# Refining a two-helix minibinder against a DUF7448 domain-containing protein

The starting design was a 64-residue minibinder: NIKELIEEYKEEIQFLHYLIDELAEESNPDKELIKIYAEEIAETREKQKKAKAILSELKRREAQ

Its target was a DUF7448 domain-containing protein: MTRTIELPDYYEPDWENGRYGSLEELKELLLHKRITEWDKDHLLLEDGTKVAIKMSESDCCAHAGGEFKNVQLDAVITDVKFGEPNKFDNGDGTTCQNTVTIYHNQNPIALAECEANDGNGGYYYSVASLVIGEIHFPVAEA

Binder H17 and I20 on helix 1, and A38 on helix 2, gathered around target loop residue Y123. Further along helix 2, R45, K49 and K52 formed salt bridges with target strand residues D59, E141 and E57, respectively, while the helix's end lay along the target loop from W15 to Y20.

All structures and binding outcomes here are computed predictions rather than measurements. Each round altered the best design so far, called the parent.

## Round 1: A38→I

Binding under A38→I was predicted to improve, and the change was kept. Both side chains touched target Y123 from helix 2, but the larger isoleucine probably covered the ring more fully.

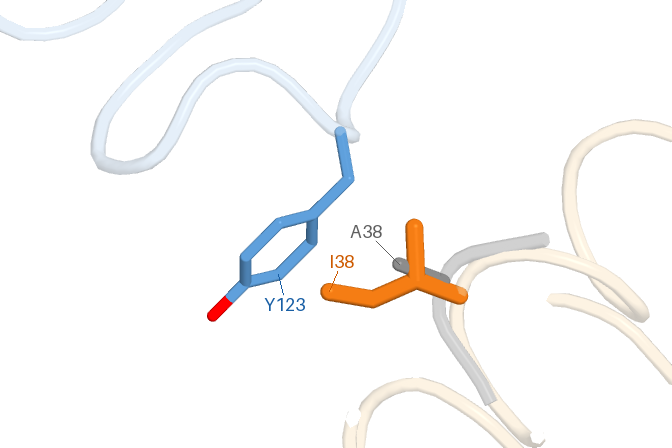
A38→I beside target Y123, with the old side chain gray, the new one orange and target residues blue. These views use one predicted model apiece and draw its polar contacts as dashes; the description keeps to bonds found in a majority of the models.

## Round 2: I20→L

For I20→L, the computed call was better, making this the parent. Leucine retained the contact with target Y123, and its different branching may have fitted the ring more comfortably.

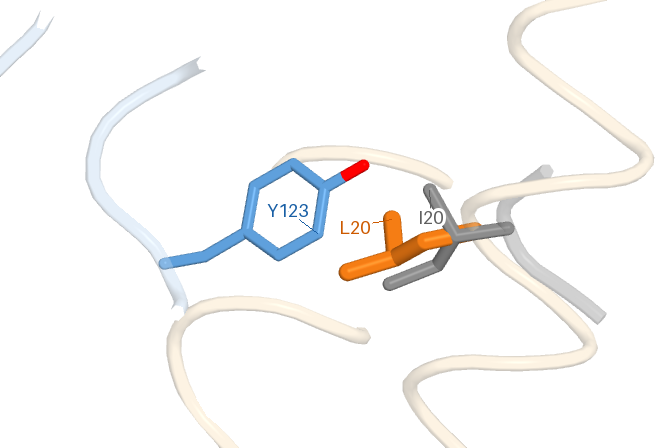
I20→L beside target Y123.

## Round 3: K3→Y, R45→Y, R60→D

The variant with K3→Y, R45→Y and R60→D was modelled as a severely compromised binder and discarded. It could not be placed reliably. The changes removed positive charges beside target E16, D59 and R19, respectively, but their effects could not be separated.

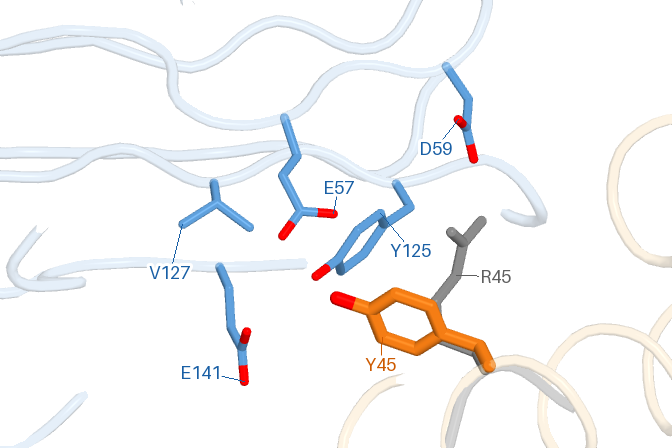
R45→Y, overlaid on the parent's pose, with target E57, D59, Y125, V127 and E141.

## Round 4: H17→N, L20→I, L55→M

Consider H17→N, L20→I and L55→M, which together worsened predicted binding and were dropped. Asparagine still reached target Y124 but lost histidine's contacts with D59 and Y123, a plausible cost. Binder positions 20 and 55 kept their partners, although L20→I undid an earlier gain.

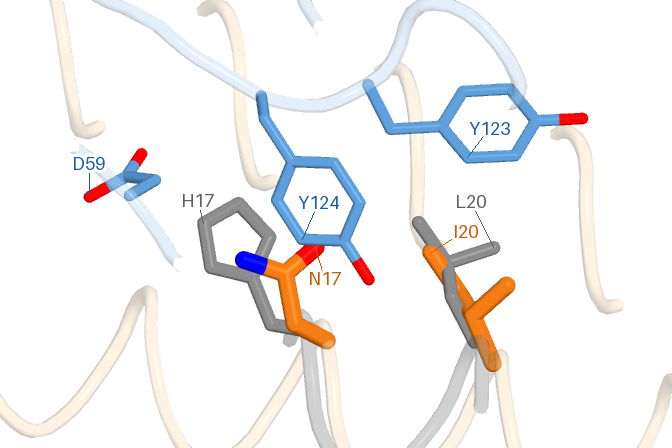
H17→N and L20→I with target D59, Y123 and Y124.

## Round 5: K10→R, D21→E, A24→K

With K10→R, D21→E and A24→K in place, the binder outperformed the parent in prediction and replaced it. Binder E21 hydrogen-bonded to target Y123 as well as Y124, and binder K24 added a bond to Y123. Longer polar side chains may have supplied the necessary reach. Binder R10 had no consistent partner.

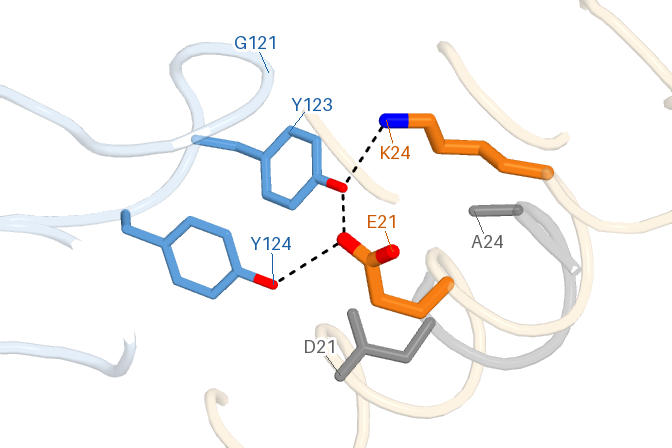
D21→E and A24→K with target G121, Y123 and Y124.

## Round 6: H17→I

With H17→I, the modelled association seemed to deteriorate, so histidine stayed. Isoleucine still lay against target Y123 and Y124 but lost the contact with D59, and its side chain could not reproduce histidine's hydrogen bond to the Y123 backbone.

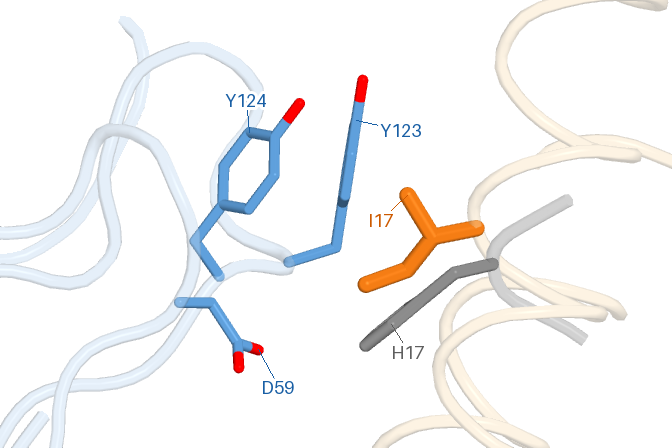
H17→I with target D59, Y123 and Y124.

## Round 7: K3→L, L20→I, K35→A

Binding under K3→L, L20→I and K35→A was predicted to improve, and all were carried forward. Binder K3 had by now lost steady contact, whereas leucine settled against target W15 and E16, possibly the source of the gain. Binder position 20 still met target Y123, and position 35 remained unengaged. Elsewhere, binder R10 and Q14 gained contacts with target Y10 and L7.

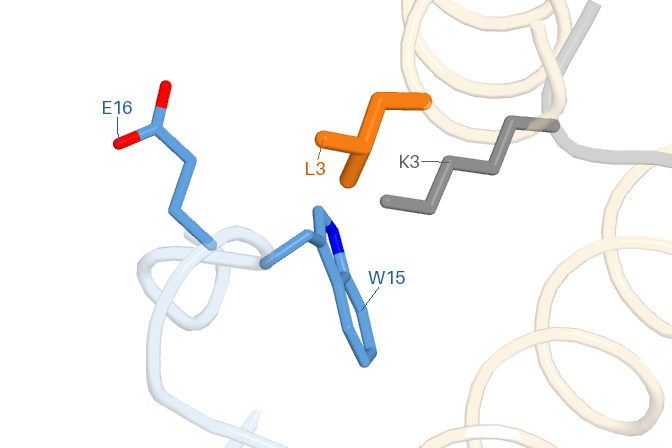
K3→L with target W15 and E16.

## Round 8: L3→K, Y18→F, I38→A

For L3→K, Y18→F and I38→A, the computed call was worse, and the parent stood. Lysine only grazed target W15 and E16, phenylalanine lost tyrosine's contact with target I5, and alanine offered target Y123 less surface. Any of these could have contributed.

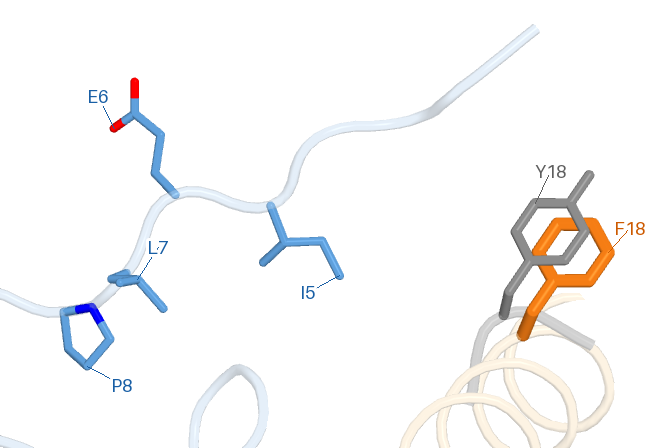
Y18→F with target I5, E6, L7 and P8.

## Round 9: R10→Y, E21→Q, K24→I

The variant carrying R10→Y, E21→Q and K24→I behaved as a much poorer binder in prediction and was set aside. Binder position 10 lost its salt bridge to target E12, while positions 21 and 24 lost hydrogen bonds to target Y124 and Y123, respectively. Together, these polar links appeared to matter.

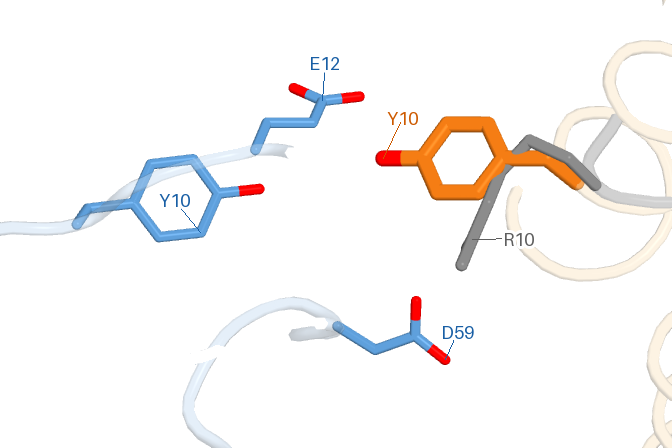
Binder R10→Y with target Y10, E12 and D59.

## Round 10: Y18→E

Consider Y18→E, which weakened predicted binding and was not kept. Contact with target I5 vanished, as might be expected when a charged group replaces a ring beside a hydrophobic residue. Binder R10 and Q14 also lost contacts, suggesting that helix 1 had loosened.

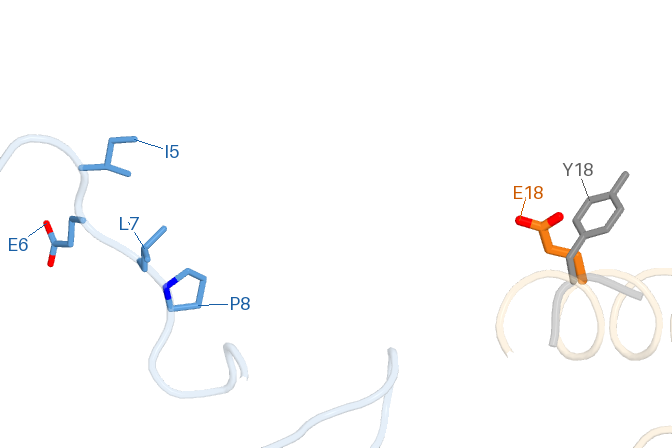
Y18→E with target I5, E6, L7 and P8.

## Round 11: R60→M

With R60→M in place, the binder was predicted to match the parent, which was retained. Methionine rested against target R19 and E25 as arginine had, so a long side chain may have mattered more than charge.

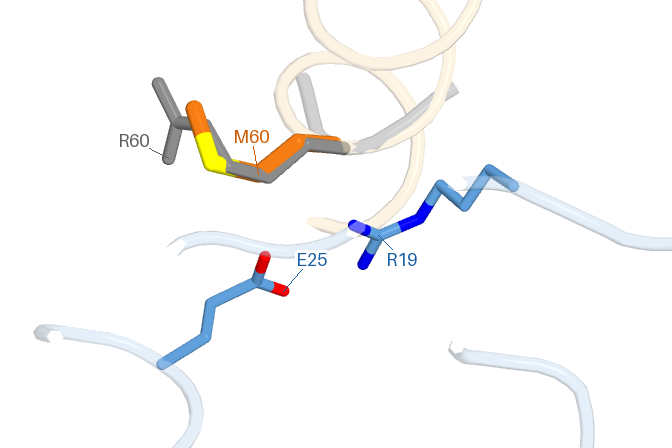
R60→M with target R19 and E25.

## Round 12: R45→F

With R45→F, the modelled association seemed to deteriorate sharply, and arginine stayed. No dependable binding arrangement emerged. Arginine had paired with target D59 while lying against Y125, and an uncharged ring presumably could not replace that combination.

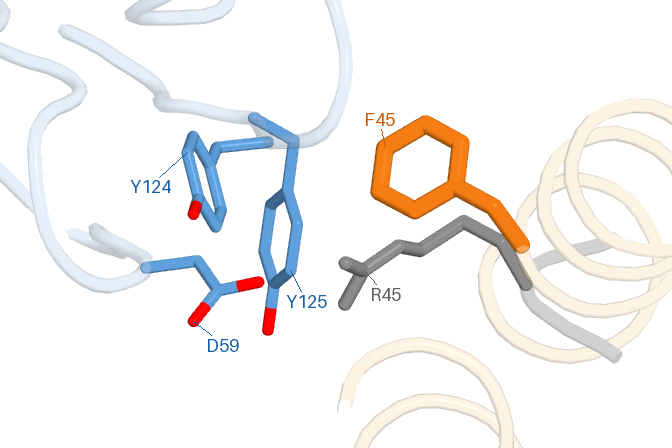
R45→F with target D59, Y124 and Y125.

## Round 13: K59→N

Binding under K59→N was predicted to be greatly impaired, so the change was dropped. Lysine had hydrogen-bonded to the backbone of target W15, E16 and G18, and asparagine lost the E16 bond. Some helix 1 contacts also disappeared. The large penalty suggested that this loop's backbone oxygens favored a long, positively charged partner.

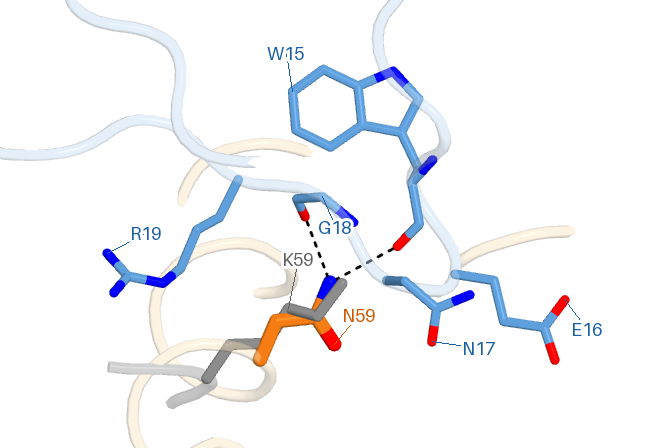
K59→N with target W15, E16, N17, G18 and R19.

## Round 14: I41→M, R45→Y, K59→L

For I41→M, R45→Y and K59→L, the computed call was far worse, leaving the parent unchanged. The binder's placement became uncertain. Losing binder R45 and K59, each already sensitive alone, probably sufficed, so little could be learned about position 41, previously against target Y123.

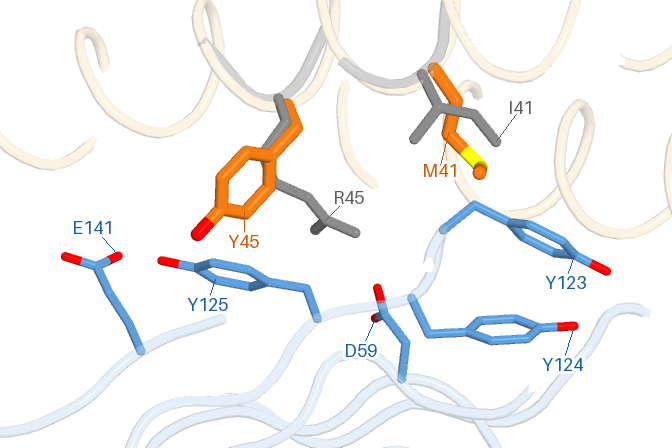
R45→Y and I41→M, overlaid on the parent's pose, with target D59, Y123, Y124, Y125 and E141.

## Round 15: I6→M

Variant I6→M was modelled as equivalent to the parent and was not adopted. Either hydrophobic side chain lay against target W15, which apparently tolerated both shapes.

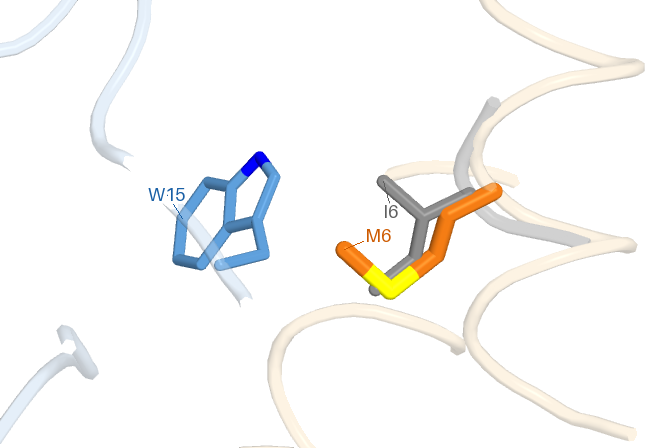
I6→M beside target W15.

## Round 16: L3→Y, K24→V, K52→F

Consider L3→Y, K24→V and K52→F, which greatly worsened predicted binding and were rejected. Tyrosine kept leucine's partners, but valine lost the hydrogen bond to target Y123. Phenylalanine touched target W15, Y20 and E57 without lysine's salt bridge. The binder also shifted, bringing its R60 close to the likewise positive target R19.

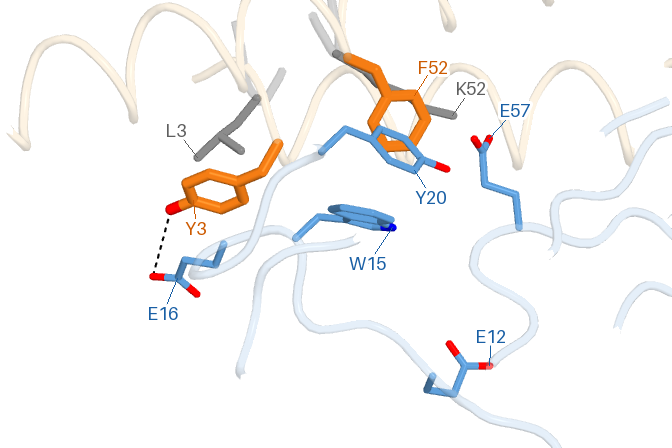
K52→F and L3→Y with target E12, W15, E16, Y20 and E57.

## Round 17: H17→M

With H17→M in place, the binder roughly matched the parent in prediction, and histidine was retained. Methionine lost the backbone hydrogen bond to target Y123 yet still touched P8, D59, Y123 and Y124. Asparagine and isoleucine had both lost D59, so filling this site may have counted more than the bond.

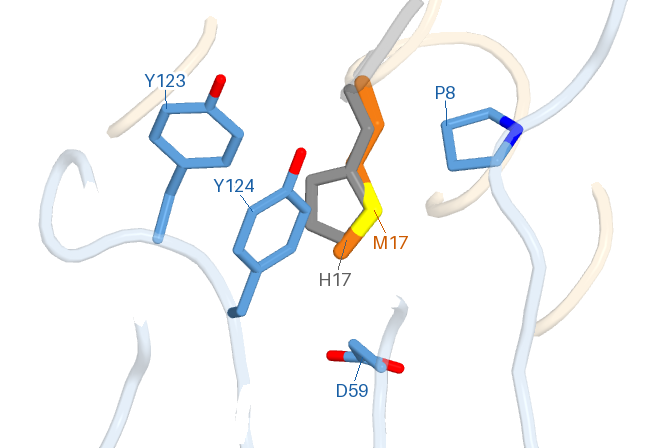
H17→M with target P8, D59, Y123 and Y124.

## Round 18: R10→H, Y18→I, R60→L

With R10→H, Y18→I and R60→L, the modelled association seemed to deteriorate severely, and the parent stayed. Histidine lost the salt bridge to target E12, isoleucine met target L7 instead of I5, and leucine no longer reached target E25. Binder E7 also approached target E12, possibly adding repulsion.

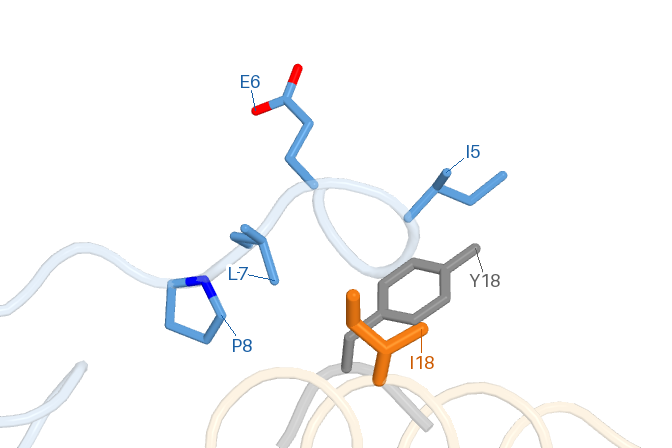
Y18→I with target I5, E6, L7 and P8.

## The resulting design and what the target favors

The best design came from round 7: NILELIEEYREEIQFLHYLIEELKEESNPDKELIAIYIEEIAETREKQKKAKAILSELKRREAQ

It carried K3→L, K10→R, D21→E, A24→K, K35→A and A38→I. Its interface was confidently modelled, and it was predicted to bind far better than the starting design.

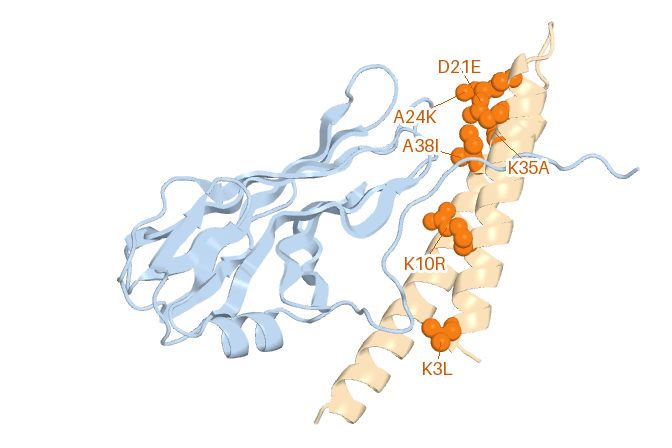
The final complex, with the target pale blue, the binder pale orange and side chains that differ from the start as orange spheres.

The predictions most clearly favored long, positive side chains on helix 2: binder R45 against target D59 and Y125, and binder K59 against the backbone of the target's W15 loop. Salt bridges from binder R10, K49 and K52 to target E12, E141 and E57 accompanied these, though none was tested alone.

Around target Y123 and Y124, they favored aliphatic bulk at binder positions 20 and 38, histidine or methionine at 17 and, judging from combined changes, long hydrogen-bonding side chains at 21 and 24. Hydrophobic binder residues at 3, 6 and 55 covered target W15, and binder Y18 suited target I5. Positions 6 and 60 tolerated methionine.

The predictions argued against aromatic rings at binder position 45, a short neutral residue at 59, isoleucine at 17 and glutamate at 18. Combinations that traded salt bridges for bulky rings also fared poorly.